The target is a PIN domain-containing protein from Pasteurellaceae. Its site is a mostly helical surface of hydrophobic and polar side chains, bordered by loops and a strand.

Target sequence: MYRVLLDTNKIINILKGNEADVKWLKEKYQQGDVLFFTTPLIRHEVLRFYDYSKESETEYQKAEAFLSNLEIIDISKEITDVATDIFRYERTQFSERYQRQPDGTEKRLDKYNFDTMYVSTAKYSQLDMTSNDGDIPKIASLYDNMIAWKNKQKAL

The starting design was a helical minibinder of 66 residues: SDYMKEVLEIALKQRLTGPQIFLLAFGDGLDALREGPDPDLSPEETFQKFQREAAAVIAEVERRLQ

The two are predicted to dock like this:
């Protein structure tokens, strides 16, 4: 069975009627044996786009209806523990990425919250991922490296 | 509509569930939902019509697969 976690951009592109993404959706159902997943964070990231204007209300209802027909994976302790491990591993191996910005924040943390939760959900729940752009492949590789590093520590 | 006939065919072949049928119909129906909306229907009315058509396909699939 093809079990896949749809990323925010994939969902937005389908909602916009992007030809390639709509074709992809149809092809997966034509092949059969497929389940599409979302999370509360991805649902939030999609739906927060729409304001309360009358112009946006129908598009919000379309987006909400689409999302409501996906399988949802709730945020759990186990998923957040994976995210925490990735975060701790990256702090250990790549400490320079966590330098403070002039405003006193760590910019890495904001990016880490959404992208890392996506990867952590997919890895914990054994789902394929639709995102191939941006930091998602990098975080997925970081997870794989973390697992290998942890296994090497145990073998010693 | 013609795209709903294709949705019905795929859904029967693949034994799709109601949610899966809705998602497939949504994808196939995007041109009908966006392409020069019926001038007699508001965007809201157009989407409500889509929802009724998708529900009808879901009900037909459920009846045939019982």
């Amino acid at each position: 069975m093809y079990r896949v976690l749809l990323d925010t951009n994939k969902i937005i592109n389908i909602l916009k009627g992007n030809e390639a993404d709509v074709k992809w959706l149809k092809e997966k159902y034509q092949q059969g044996d497929v389940l599409f997943f979302t999370t509360p964070l991805i649902r939030h990231e999609v739906l927060r786009f729409y304001d309360y204007s009358k112009e946006s209300e129908t598009e919000y209802q379309k987006a909400e209806a689409f999302l409501s027909n996906l399988e949802i994976i709730d945020i759990s302790k186990e998923i957040t523990d994976v995210a925490t491990d990735i975060f701790r591993y990256e702090r250990t191996q790549f400490s320079e990425r966590y330098q403070r910005q002039p405003d006193g924040t760590e910019k890495r943390l904001d990016k880490y919250n959404f992208d890392t939760m996506y990867v952590s959900t997919a890895k914990y729940s054994q789902l394929d991922m639709t995102s191939n752009d941006g930091d998602i492949p990098k975080i997925a590789s970081l997870y794989d490296n973390m697992i290998a590093w942890k296994n090497k520590q145990k073998a010693l | 509509s013609d795209y709903m006939k294709e949705v019905l065919e795929i859904a029967l072949k693949q034994r799709l569930t109601g949610p899966q049928i809705f998602l497939l119909a949504f994808g196939d129906g995007l041109d009908a939902l966006r392409e020069g909306p019926d001038p007699d229907l508001s965007p809201e009315e157009t989407f409500q019509k889509f929802q009724r058509e998708a529900a009808a396909v879901i009900a037909e699939v459920e009846r045939r697969l019982q």

All structures and binding changes described here were predicted computationally, and none was confirmed by measurement. Mutations always refer to the binder.

The first design carried Q20E/L33V, both in helix 2. Q20 lay against target Y29 and hydrogen-bonded to the backbone of target V34, while L33 only grazed target K62. This binder was predicted to underperform the starting design, which remained the running best. E20 kept the Y29 contact but lost the hydrogen bond, and V33 made no steady contact. Glutamate lacks glutamine's amide donor, a plausible cause, although L33V may have contributed.

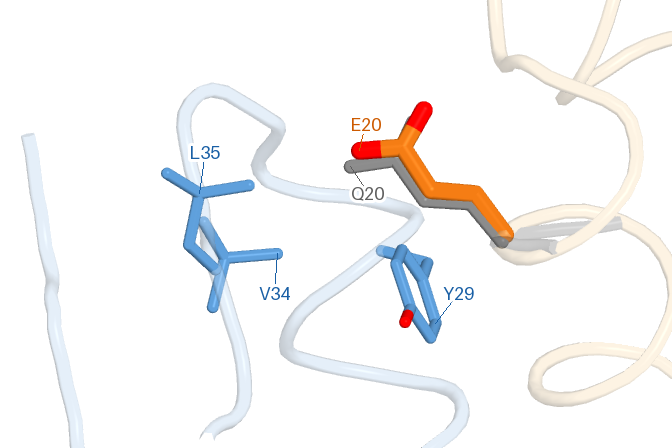
Q20E beside target Y29, V34 and L35, with the old side chain in gray, the new one in orange and target residues in blue. Each close-up shows one of several predicted models, with close polar atoms joined by dashes; the description keeps to bonds found in a majority of the models.

Q14L replaced a helix 1 glutamine that hydrogen-bonded to the backbone of target Q30 and rested on target G32. Under this mutation, predicted affinity fell sharply. L14 only brushed target Y29 and G32, and binder E6, L16 and L24 lost contacts too. Leucine cannot form the hydrogen bond, which probably helped seat this edge of the interface.

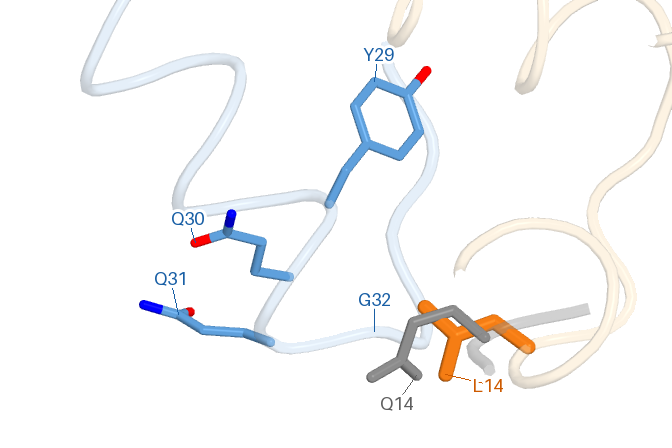
Q14L near target Y29, Q30, Q31 and G32.

Q20I/F22Y changed both the glutamine bonded to target V34 and a helix 2 phenylalanine lying across target A65 and N69. According to the model, the pair likely diminished binding greatly. No reliable bound arrangement emerged, so contacts cannot explain the result or apportion it between the mutations.

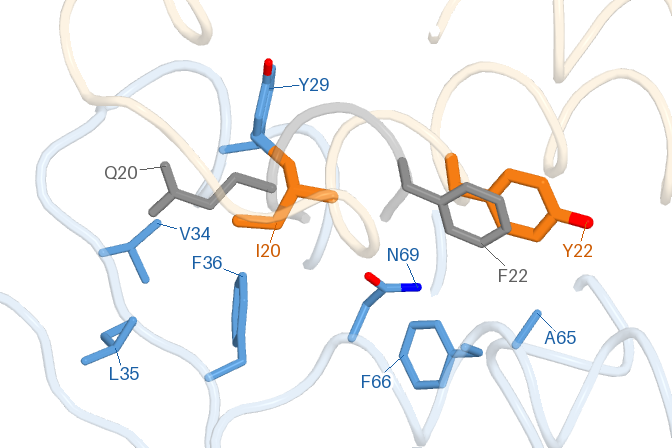
Q20I/F22Y with target Y29, V34, A65, F66 and N69.

L23S altered a helix 2 leucine nestled among target Y29, F66, N69 and L70. The variant behaved as a compromised binder in the prediction. S23 reached only Y29, suggesting that a small polar side chain left this largely hydrophobic patch unfilled.

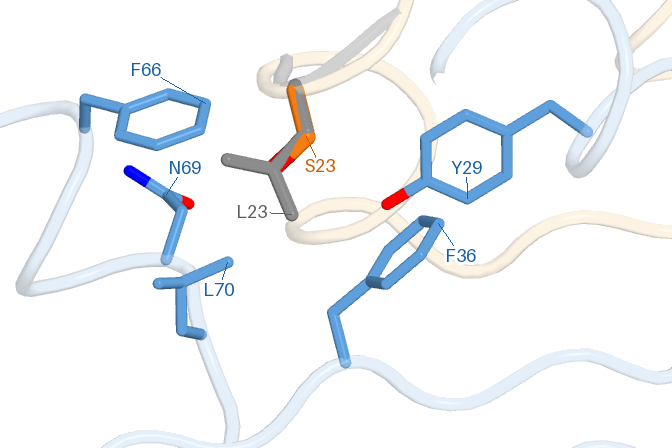
L23S among target Y29, F36, F66, N69 and L70.

T46S/Q51L changed two helix 3 residues, neither in steady contact with the target. Set against the running best, the variant was predicted to bind tighter, and both mutations were carried forward. The new residues made no steady contact either, but binder R34 now hydrogen-bonded to the backbone of target G17 and leaned on target E19. The effect may have been indirect, through the arrangement of the helices, and neither mutation can be credited alone.

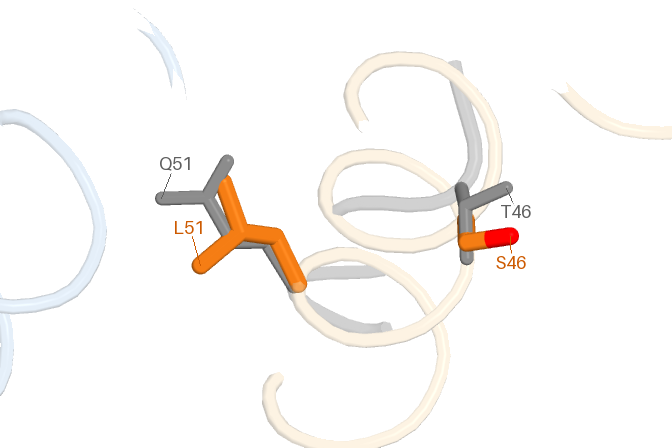
T46S/Q51L, with no target residue close enough to be drawn.

G27A added a methyl group in helix 2, where glycine had lightly touched target V22 and L25. The binder bearing it outperformed the running best in the model and took its place. A27 settled against target K26, which gained a salt bridge with binder D31 and lost one with binder E6. Alanine probably filled a small gap, and it also favors a helix more than glycine does.

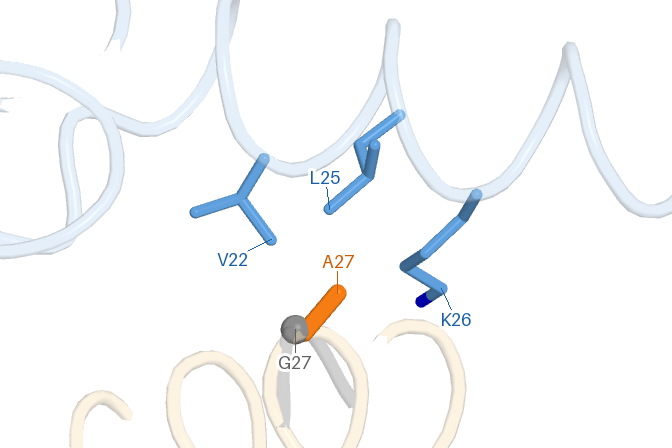
G27A beside target V22, L25 and K26.

In the next design, F22S/E44M, the residues replaced were the ring on target A65 and N69 and a helix 3 glutamate at the fringe of target T58. Computed affinity moved steeply downward. M44 gained a firmer contact with T58, but S22 retained only a faint one with N69. Losing the ring's broad surface is the likelier cause, though it was not tested separately.

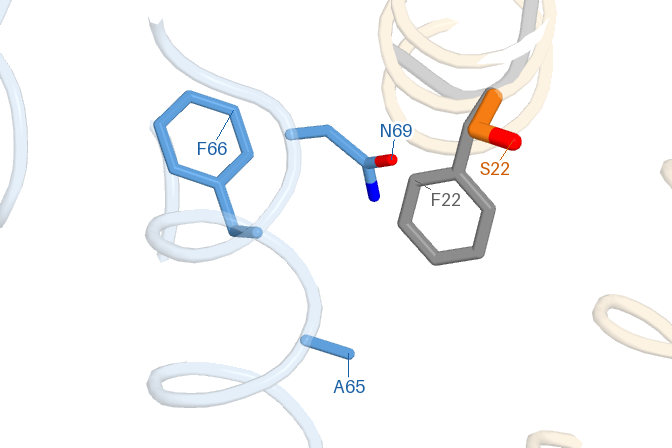
F22S near target A65, F66 and N69.

R34M removed the helix 2 arginine that had come to engage target G17 and E19. From what the model said, it likely diminished binding. M34 found no steady partner. Methionine is long and flexible, but it has neither hydrogen-bond donors for the backbone nor a positive charge to complement the nearby glutamate, which probably explains the loss.

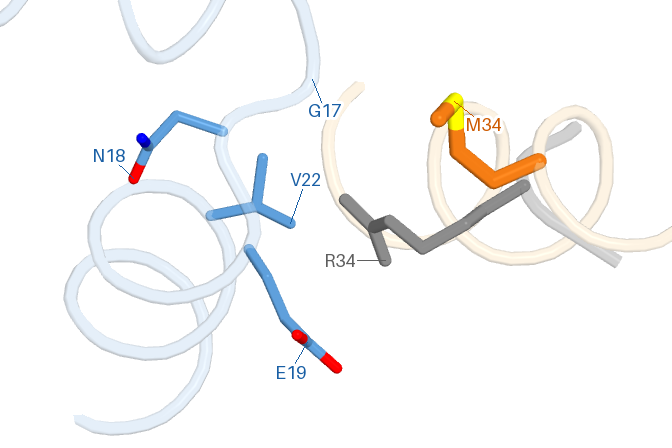
R34M near target G17, N18, E19 and V22.

P19A/D31N exchanged a proline touching target N69 early in helix 2 and the aspartate paired with target K26. The variant was modelled as a poorer binder than the running best. A19 still met N69, whereas N31 lost the salt bridge and merely skimmed target V22. Binder E6 resumed its pairing with K26, but A27 and L30 lost contacts. Either the missing charge or the loss of proline's rigidity could have been responsible.

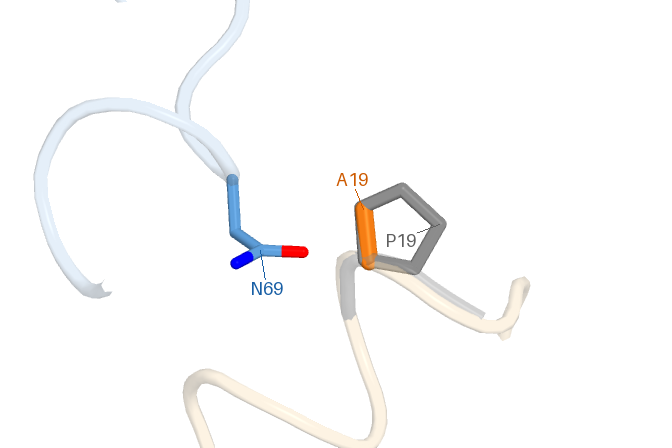
P19A beside target N69.

F47R replaced a helix 3 phenylalanine that rested against target Q61 and K62. Compared with the running best, the variant was predicted to bind far more weakly. R47 contacted target T58 and Q61 but left K62, and a new hydrogen bond from binder E44 to T58 did not compensate. A ring can cover the hydrocarbon stem of a lysine, whereas arginine brings a like charge that may have been repelled.

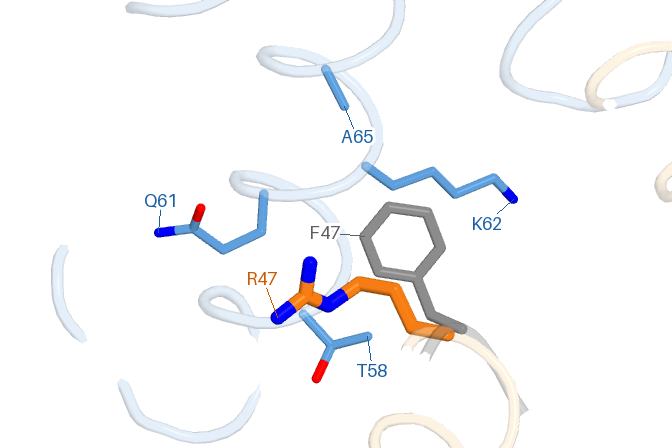
F47R with target T58, Q61, K62 and A65.

D28G/F47I changed the same phenylalanine along with a helix 2 aspartate that lay against target K26 and formed a salt bridge with it. This binder fell far short of the running best in the prediction. G28 made no steady contact, binder A27 and D31 also disengaged from K26, and I47 touched target T58 and K62 instead of Q61 and K62. A lost charge, a more flexible helix and a missing ring were all possible contributors.

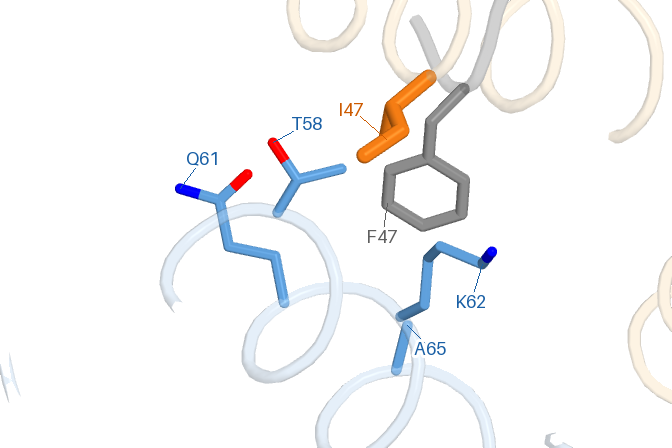
F47I with target T58, Q61, K62 and A65.

P19I changed only the proline beside target N69. Predicted affinity dropped markedly. I19 kept that contact, yet binder Q14 lost its hydrogen bond to target Q30, and L16 and L24 came away from target Y29 and K26, respectively. The branched side chain may have shifted the binder's seating. Both alanine and isoleucine still reached N69, so proline probably contributed shape beyond the contact itself.

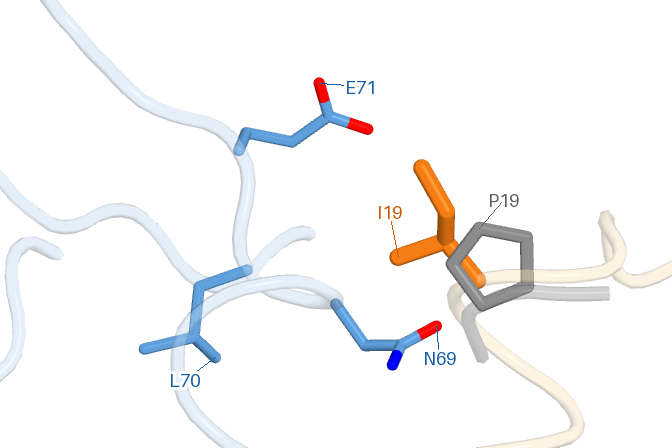
P19I near target N69, L70 and E71.

I10V shortened a helix 1 side chain in contact with target Q30. The model indicated little or no effect on binding, and the running best kept I10. V10 preserved the contact, so the extra carbon of isoleucine was apparently dispensable.

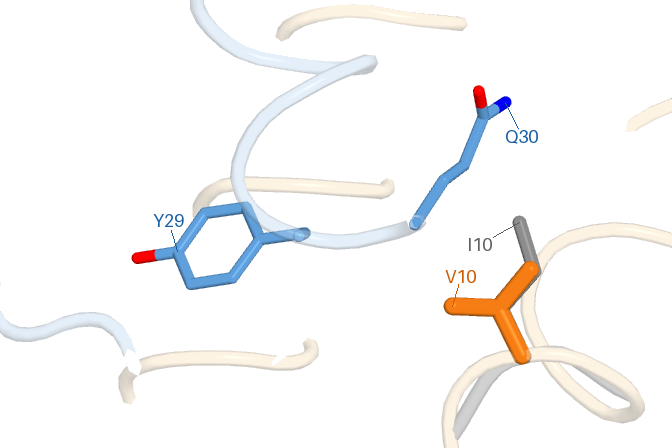
I10V beside target Y29 and Q30.

F22L/F47Y altered both the phenylalanine on target A65 and N69 and the one on target Q61 and K62. The variant behaved as a severely compromised binder in the model. L22 held N69 but lost A65, and binder F26 shifted from target L15 toward A65. Y47 kept the old contacts and added target T58, so additional contacts were no guarantee of improvement. The smaller leucine may have unsettled the packing, but a cost from tyrosine's hydroxyl cannot be excluded.

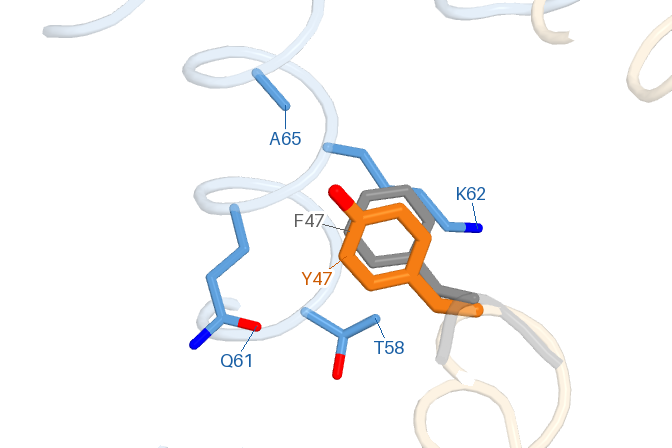
F47Y with target T58, Q61, K62 and A65.

Q14E/F22L combined that same leucine substitution with a change to the glutamine contacting target Q30 and G32. Relative to the running best, the expected binding was much weaker. E14 stayed against G32 but lost the backbone hydrogen bond, as leucine had at this position. L22 again lost target A65, and binder F26 shifted as before. The recurrence casts suspicion on F22L, although the missing amide donor could also account for the result.

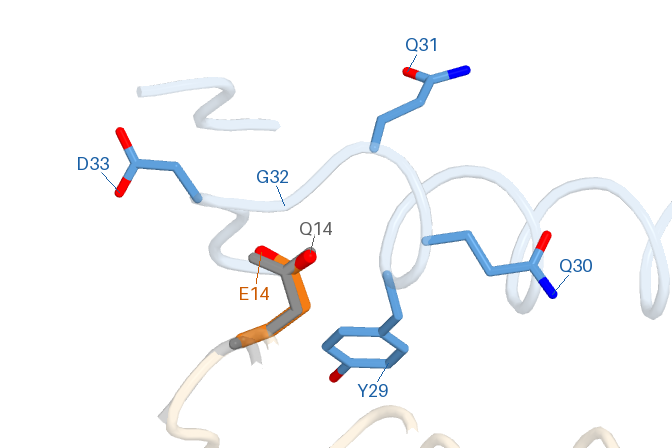
Q14E near target Y29, Q30, Q31, G32 and D33.

R34M/F47H replaced the arginine at target G17 and E19 and the phenylalanine at target Q61 and K62. The binder bearing both was predicted to underperform the running best. M34 again made no steady contact, and the smaller, more polar H47 touched only K62. Since R34M alone had produced a broadly similar decline, the cost of histidine, if any, remained uncertain.

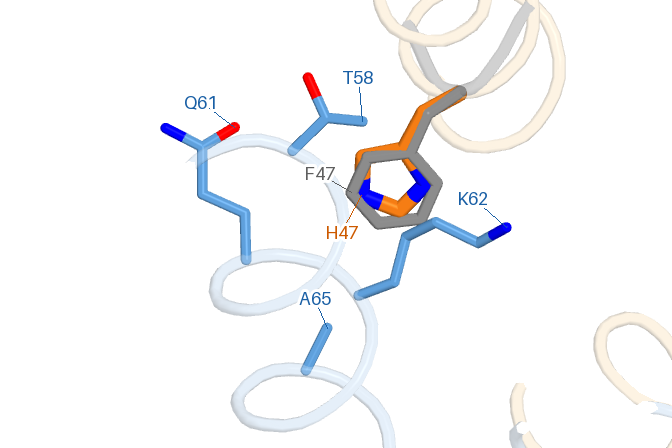
F47H with target T58, Q61, K62 and A65.

The best design overall carried G27A/T46S/Q51L. It was predicted to bind better than the starting design, with a confidently modelled interface.

Final sequence: SDYMKEVLEIALKQRLTGPQIFLLAFADGLDALREGPDPDLSPEESFQKFLREAAAVIAEVERRLQ

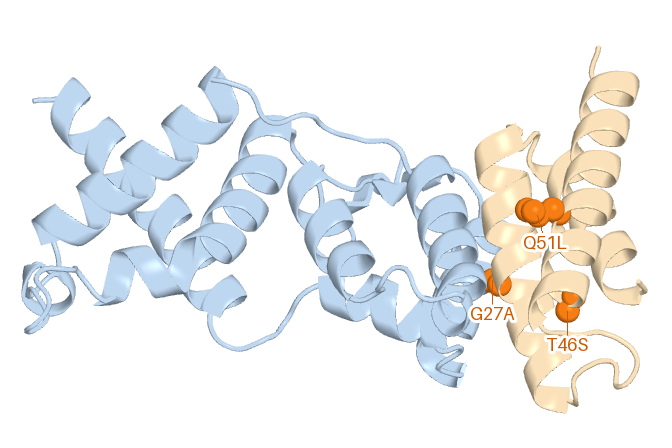
The whole final complex, with the target in pale blue, the binder in pale orange and the side chains that differ from the start as orange spheres.

For this target, the predictions favor a hydrophobic center on binder helix 2. L23 fills the patch around target Y29, F66 and L70, flanked by binder F22 and F26, with L16, L24 and L30 extending the contact. F47 adds a ring against target Q61 and K62. Every design replacing F22 or F47 fared worse, although only F47R tested such a change alone. Proline is preferred at binder position 19 and alanine over glycine at 27, while position 10 accepts isoleucine or valine. S46 and L51 were favored as a pair, without steady target contact.

Around this center, the predictions favor polar groups matched to specific partners. Binder Q14, Q20 and R34 hydrogen-bond to the target backbone at Q30, V34 and G17, respectively, and binder D28 and D31 pair with target K26. The support is clearest for Q14 and R34, which were each mutated alone. The changes to avoid are those that remove these donors or acidic groups, put small polar residues in the hydrophobic center, introduce a branched side chain at binder position 19, or place a positive charge at position 47 beside target K62.